Shaping a minibinder for a Sphingobium MarR family regulator

The starting design is a helical minibinder of 86 residues: GEAEAEKILRKAYADDPEIVELAIKALKSAKKIIKKSPKYGDILDDAYDEFFELVEEIINDEEDKIRAEKFFRNFAKEVKKIEKSQ

Its target is a DNA-binding MarR family transcriptional regulator from an unclassified Sphingobium: MPQLTRTRLEMCHRLIACRKIVGDRLGYGMCPSPILDMLLELFVTTHERRPVYSWSLCMFAHVPISTALRKMETMEQEGMVIREKTGRDRRRIQVCLTPEGRAAVEGLLDRLAQIYAGEPLSASVPPGPRHLPASGALSSQD

The two are predicted to dock like this:
Amino acid sequence: MPQLTRTRLEMCHRLIACRKIVGDRLGYGMCPSPILDMLLELFVTTHERRPVYSWSLCMFAHVPISTALRKMETMEQEGMVIREKTGRDRRRIQVCLTPEGRAAVEGLLDRLAQIYAGEPLSASVPPGPRHLPASGALSSQD
Amino acid sequence: GEAEAEKILRKAYADDPEIVELAIKALKSAKKIIKKSPKYGDILDDAYDEFFELVEEIINDEEDKIRAEKFFRNFAKEVKKIEKSQ
């Protein structure tokens, strides 16, 4: 598995865990992000090569199922996912990321990974050379 | 069918009969809602098929029981919410 893919999956799992902490502490109804939550799960399952079906995906949205269904329709209209009937008698509804949806999630994960690595965020302060940290010994010698 | 699924579930979850009761009650409720609700019919039809697929998986691989239990508890919870909203 390429290192970039491993880094993206790690960030994805961390973000899912962060979303769960927020939902558990504040309530998912106060801080809903159903599209994000569903996209993150689709990203994980895509790399696990497991089909995700519409019922299970709705459970990852953390909102009432009627709301999750409406958001899934929005995701499809925006070109982020497709829904396909599959399985025996074609009654299962598989949900897949499109190439555009996957690229959007990858870009999101790459940017978040930079933030969690502690890199500077300011556009006016470039992530420059480490000329200053050596003088940081003046602040603490513990 | 439902009778066969119930036998399999009682064997697999002999130590936790509560999950079997929840799962079977929810399955029966979902079947009724599928017939009556255009809003929820398709999503519950998907869940109904997943229910039986998971029952088949625990016959063949008992390691799948933990994953299946999560599905059955979520299924029962959500079907109950839908039933109350009708």

The binder sits on the target through its third and fourth helices. Binder residues I43, L44, A47, F71, F75 and E78 gather around the target's W55, while the acidic D45, D46, D49, E50 and E53 of helix 3 form salt bridges with R91 or R92 in a target loop. All structures and binding effects described here, however believable, are computed and not measured. Each trial alters the best design so far, called the incumbent, and is compared with it.

Q: What do I43V and E62P do together? I43, in helix 3, rests against the target's S54, W55, I65 and L69, while E62, in helix 4, has no lasting contact with the target.

A: Predicted binding is stronger, and both replacements are kept. V43 gives up the target's I65 but holds the other contacts, binder D45 now leans on target R91, and P62 stays out of the interface. The shorter side chain may let helix 3 settle better, though neither replacement is tested alone.

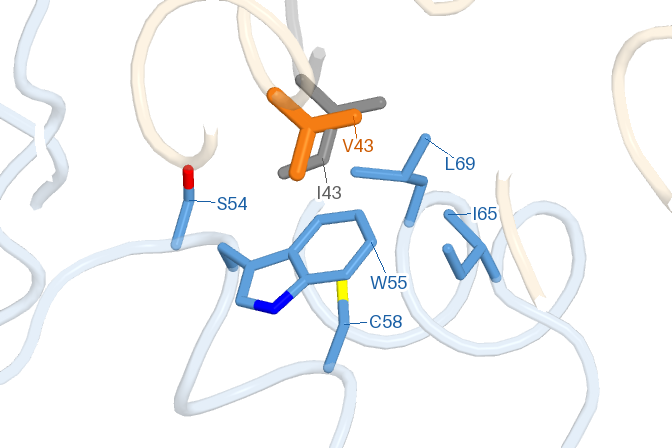
I43V, with the old side chain in gray, the new in orange, and target S54, W55, I65 and L69 in blue. Throughout, dashed lines are the polar contacts of just the one model drawn; a bond that most other predictions lack is treated as absent in the text.

Q: How does D46E fare? D46, in helix 3, hydrogen-bonds to the target's S54 and the backbone of S54 and W55, and forms a salt bridge with R92.

A: Predicted affinity falls sharply, so the incumbent stays. The variant has no reliable placement on the target. Since the charge is unchanged, the likely cause is length: an extra methylene would push the carboxylate past its hydrogen-bond partners.

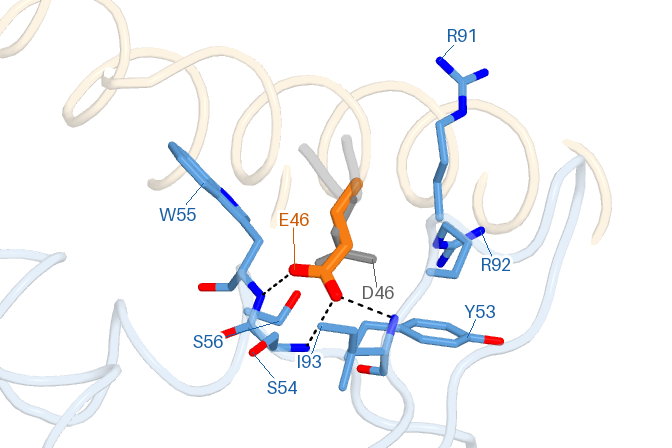
D46E beside target S54, W55, R92 and I93.

Q: What about K39H with Y40M? K39, in a binder loop, touches the target's S66, and Y40, in helix 3, lies against its I65, S66 and L69.

A: The pair is expected to reduce affinity greatly and is dropped. No trustworthy bound arrangement emerges. Losing the tyrosine ring from a largely hydrophobic patch may matter, but its effect cannot be separated from that of K39H.

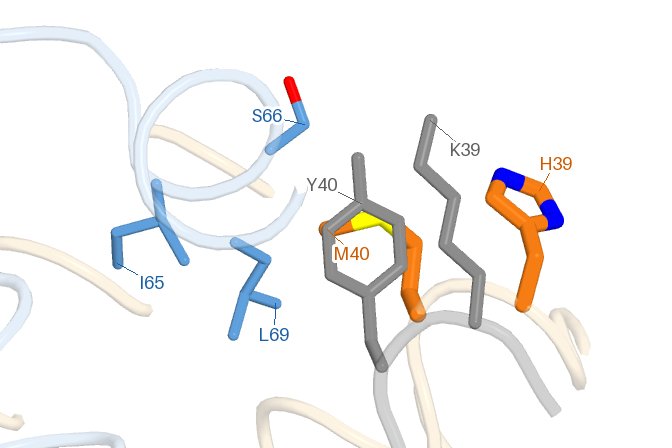
K39H and Y40M with target I65, S66 and L69.

Q: A47, in helix 3, sets its methyl group against the target's W55. What follows from A47D?

A: Predicted binding is far weaker, and alanine stays. The binder's position becomes uncertain, probably because a larger, charged group would have to shed water to fit beside the tryptophan ring.

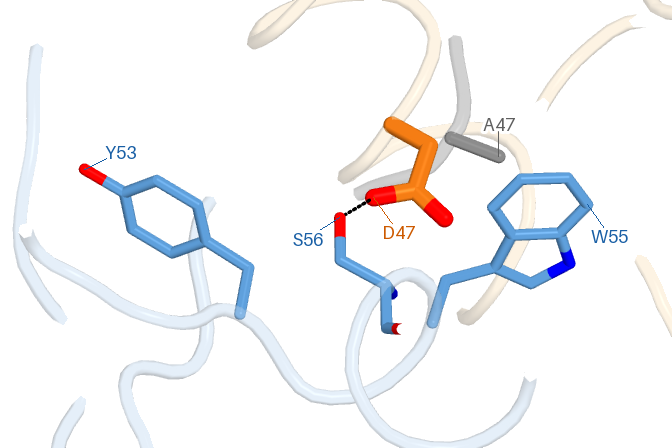
A47D near target Y53, W55 and S56.

Q: What happens with V43M and D45Q? V43 contacts the target's S54, W55 and L69, and D45 lies against its R91 in a salt bridge.

A: Predicted affinity falls steeply, and neither is kept. The complex cannot be modelled with confidence. Methionine may be too long for the space valine fills, although the glutamine could also contribute.

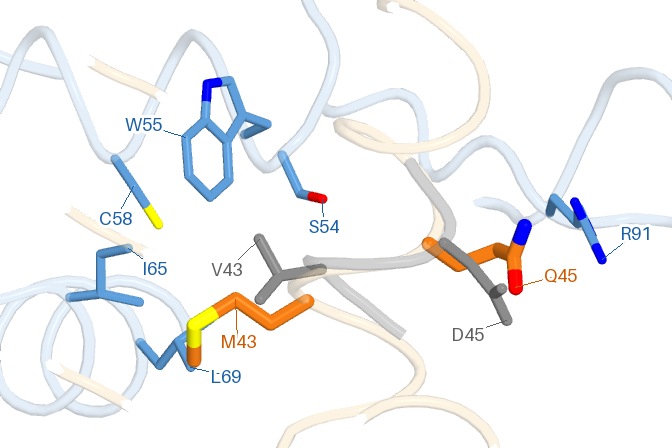
V43M and D45Q, laid onto the earlier design's pose, with target S54, W55, L69 and R91.

Q: How does D45S alone compare, at that same salt bridge with the target's R91?

A: It is expected to enhance affinity and joins the incumbent. S45 still touches target R91, without the salt bridge, and binder E50 now rests against target R92. That charge pair appears dispensable, and a small neutral residue may ease crowding among the acids of helix 3.

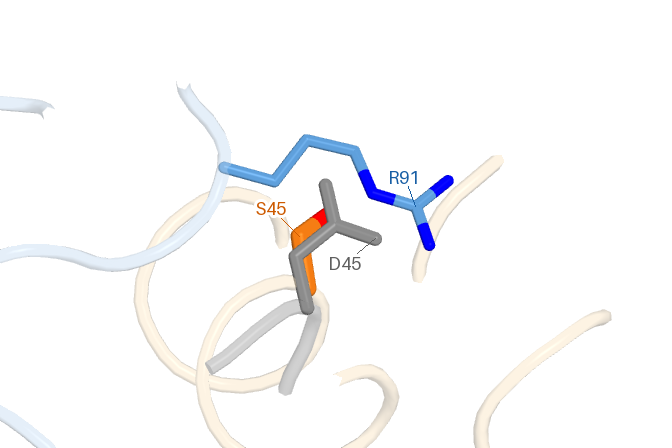
D45S next to target R91.

Q: A47 in helix 3 and F75 in helix 4 both press on the target's W55. What do A47V and F75Y bring?

A: Predicted binding is much weaker, leaving the incumbent unchanged. No dependable pose is found. Both replacements add bulk around the tryptophan, which suggests a tight fit, but either could be responsible.

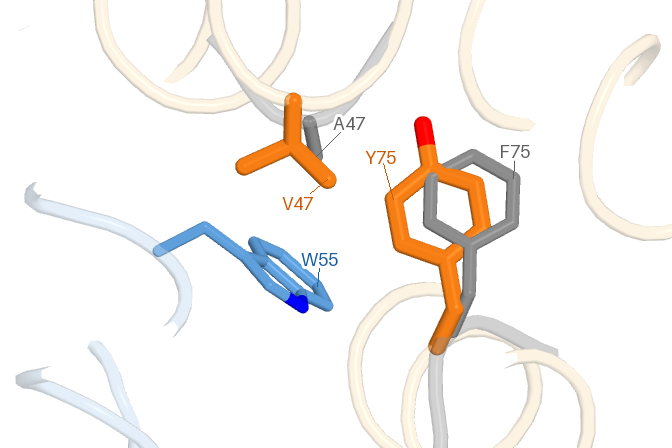
A47V and F75Y around target W55, with the variant placed on the earlier design's pose.

Q: What is the effect of D49T with E53Y, both in helix 3? D49 touches the target's R91 and R92, forming a salt bridge with R91, and E53 forms one with R92.

A: Predicted affinity falls, and the pair is set aside. T49 touches only target R92, and the new tyrosine hydrogen-bonds to target D89. Binder L44 leaves target W55, while D46 gains contact with W55 but loses hydrogen bonds to target S54 and R92. The lost salt bridges and the disturbance at D46 plausibly outweigh the new bond.

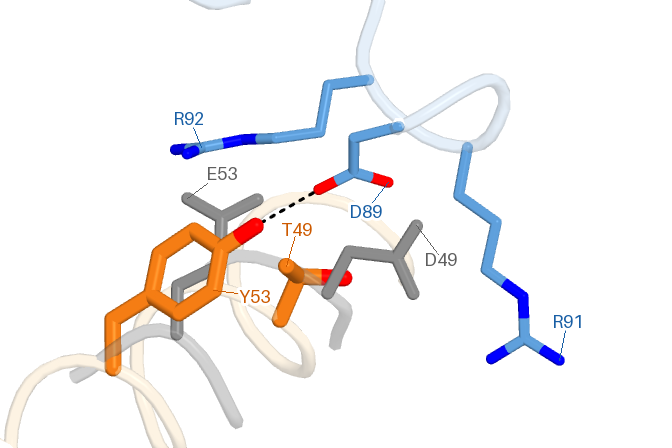
D49T and E53Y facing target D89, R91 and R92.

Q: What comes of D42W with D46Y? D42, in helix 3, pairs with the target's K85 and touches I93, while D46 bonds to its S54, W55, R92 and I93.

A: A large fall in predicted affinity rules the pair out. The variant finds no convincing seat. A tyrosine is unlikely to reproduce the compact bonding of D46, though the tryptophan may do harm as well.

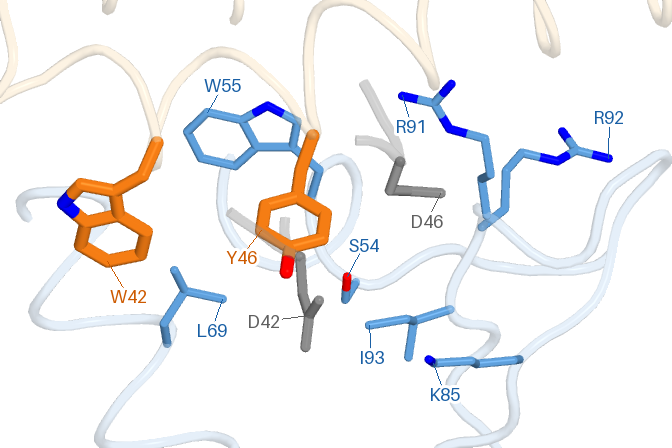
D42W and D46Y among target S54, W55, K85, R92 and I93.

Q: E53 forms a salt bridge with the target's R92. What does E53M do?

A: Predicted binding is weaker, so glutamate remains. M53 only grazes target R92, binder S45 loses touch with target R91, and D46 loses hydrogen bonds to target R92 and I93. The charge at position 53 probably helps hold helix 3 against this loop.

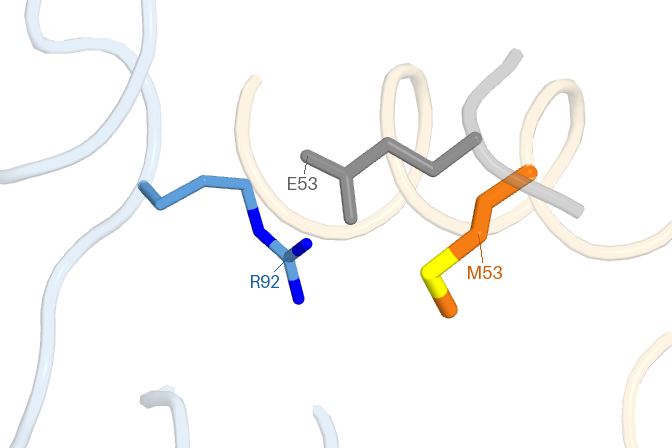
E53M alongside target R92.

Q: And D49A? D49 lies against the target's R91 and R92, with a salt bridge to R91.

A: Predicted affinity rises, and the replacement is carried forward. A49 still touches both arginines, and binder I82 gains contact with target I65 as E78 loses it. The backbone of D46 gives up a hydrogen bond to target R92, and binder E53 comes near the like-charged target D89. These mixed changes do not explain the gain, though alanine's preference for helices may contribute.

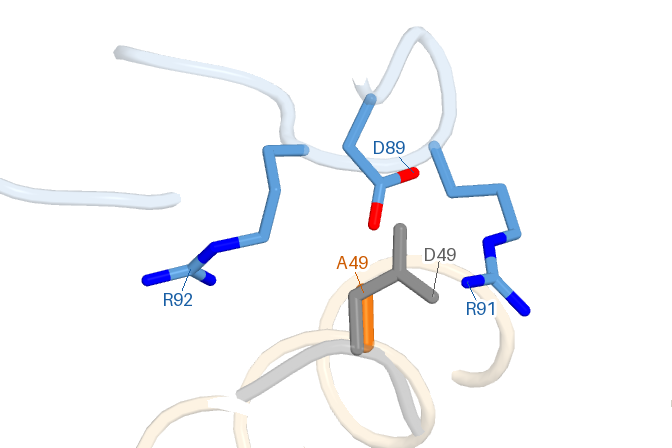
D49A with target D89, R91 and R92.

Q: V43 nestles against the target's S54, W55 and L69. Where does V43A lead?

A: It is expected to reduce affinity substantially, and valine is retained. A43 reaches only target L69. Binder E50 gains a hydrogen bond to target S56, but K39 leaves target S66 and D46 loses a hydrogen bond to target S54. A methyl group seems too small to fill this space.

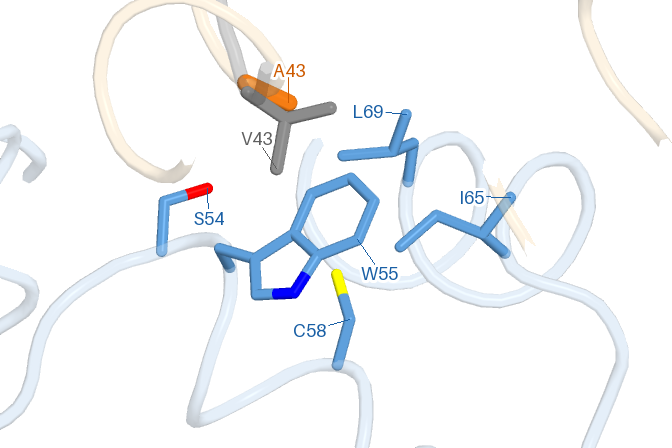
V43A amid target S54, W55, I65 and L69.

Q: How do D42A and S45W fare together? In this incumbent, D42 only brushes the target's R91 and I93, and S45 rests on R91.

A: Predicted binding is far weaker, and both are discarded. A42 skims target S54 and I93, while W45 hydrogen-bonds to target D89 and lies against R91 and R92. Among other shifts, binder D46 loses its bond to the target's W55 backbone, Y40 leaves target L69, and A49 leaves R91. The large ring may displace helix 3, but D42A could share the blame.

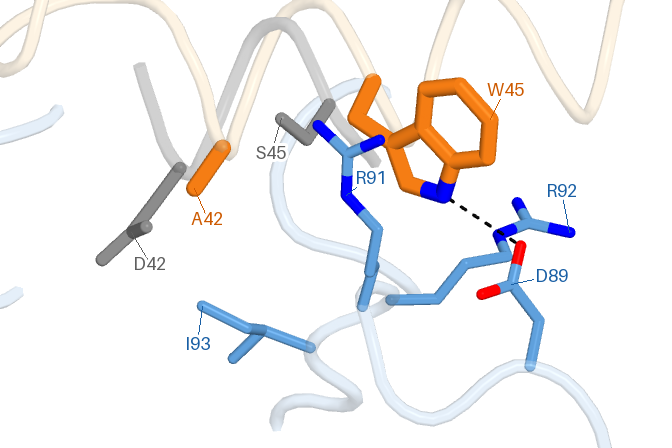
D42A and S45W beside target D89, R91, R92 and I93.

Q: What about Y48M with F75H? Y48, in helix 3, makes marginal contact with the target's R91, and F75 sits against its W55.

A: Predicted affinity falls a long way, and the incumbent stands. How the variant would sit is unresolved. A polar histidine may be a poor substitute for phenylalanine beside the tryptophan, although a role for Y48M cannot be excluded.

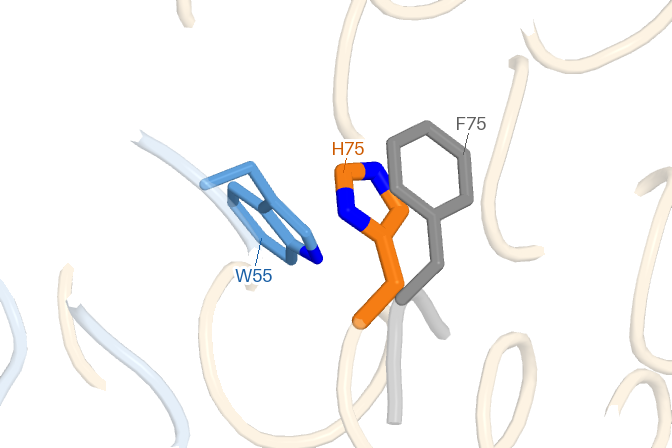
F75H by target W55, with the variant overlaid on the earlier design's pose.

Q: S45 touches the target's R91. What does S45Y change?

A: Predicted binding is weaker, so serine stays. Y45 hydrogen-bonds to target D89 and contacts D89, R91 and R92. Binder D46 picks up target Y53 but loses its bond to the W55 backbone, while A49 and E50 lose packing against the arginines. As with tryptophan, a large ring here seems to win contacts at its neighbours' expense.

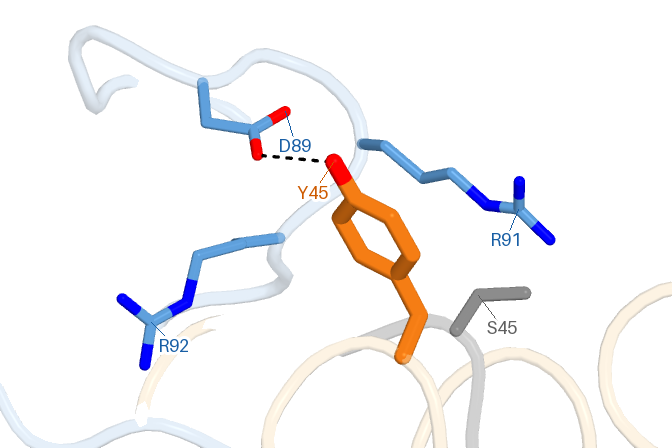
S45Y near target D89, R91 and R92.

Q: What results from D42I, given that D42 lightly touches the target's R91 and I93?

A: This replacement is expected to reduce affinity greatly and is not adopted. I42 scarcely meets target S54 and I93. Binder S45 leaves target R91, and D46, now touching target Y53, loses its bond to the W55 backbone and its salt bridge with R92. The sparse contacts at position 42 do not explain so large an effect, though its charge may help align the helix on a basic surface.

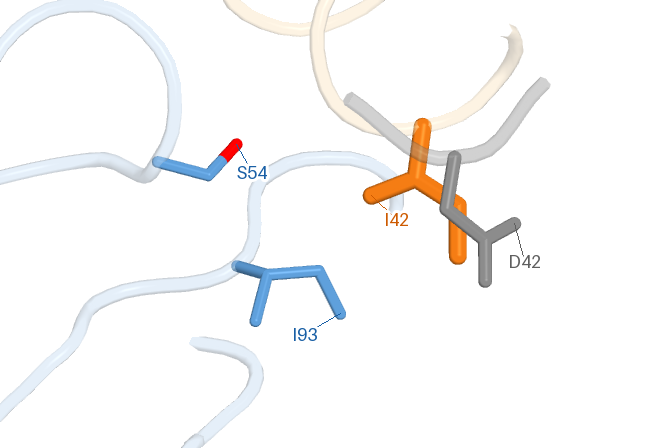
D42I with target S54 and I93.

The best design overall carries I43V, D45S, D49A and E62P: GEAEAEKILRKAYADDPEIVELAIKALKSAKKIIKKSPKYGDVLSDAYAEFFELVEEIINDPEDKIRAEKFFRNFAKEVKKIEKSQ

Its predicted binding is far stronger than that of the starting design, and its interface is modelled with confidence.

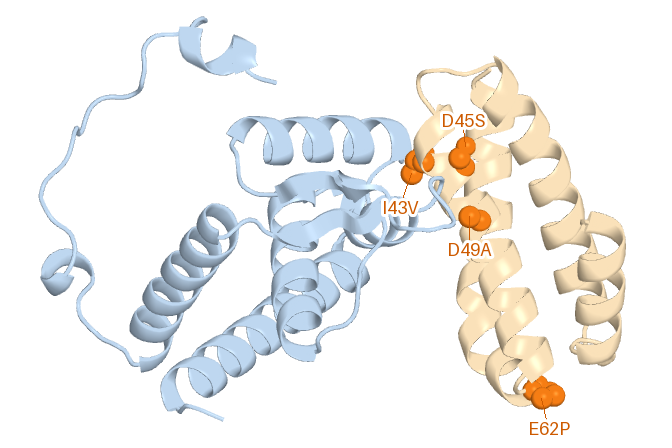
The whole final complex, with the target in pale blue, the binder in pale orange, and the side chains changed by I43V, D45S, D49A and E62P as orange spheres.

For this target, the predictions favor a snug, mostly nonpolar cradle for its W55, built from binder V43, L44, A47, F71 and F75 and edged by E78. Valine appears to be the best size tried at position 43, and position 47 seems to need a small, uncharged side chain. Nearby, binder Y40 covers the target's I65, S66 and L69, with I82 also reaching I65.

On the polar side, they favor aspartate at binder position 46, where it bonds to the target's S54, W55, R92 and I93 and even glutamate is a poor substitute. Acids also suit binder positions 42 and 53, and E50 joins E53 in pairing with target R92. Binder positions 45 and 49, facing target R91, do better with small neutral residues such as serine and alanine. The predictions argue against large rings at position 45, added charge or bulk around the target's W55, and new contacts that cost binder D46 its hydrogen bond to the W55 backbone.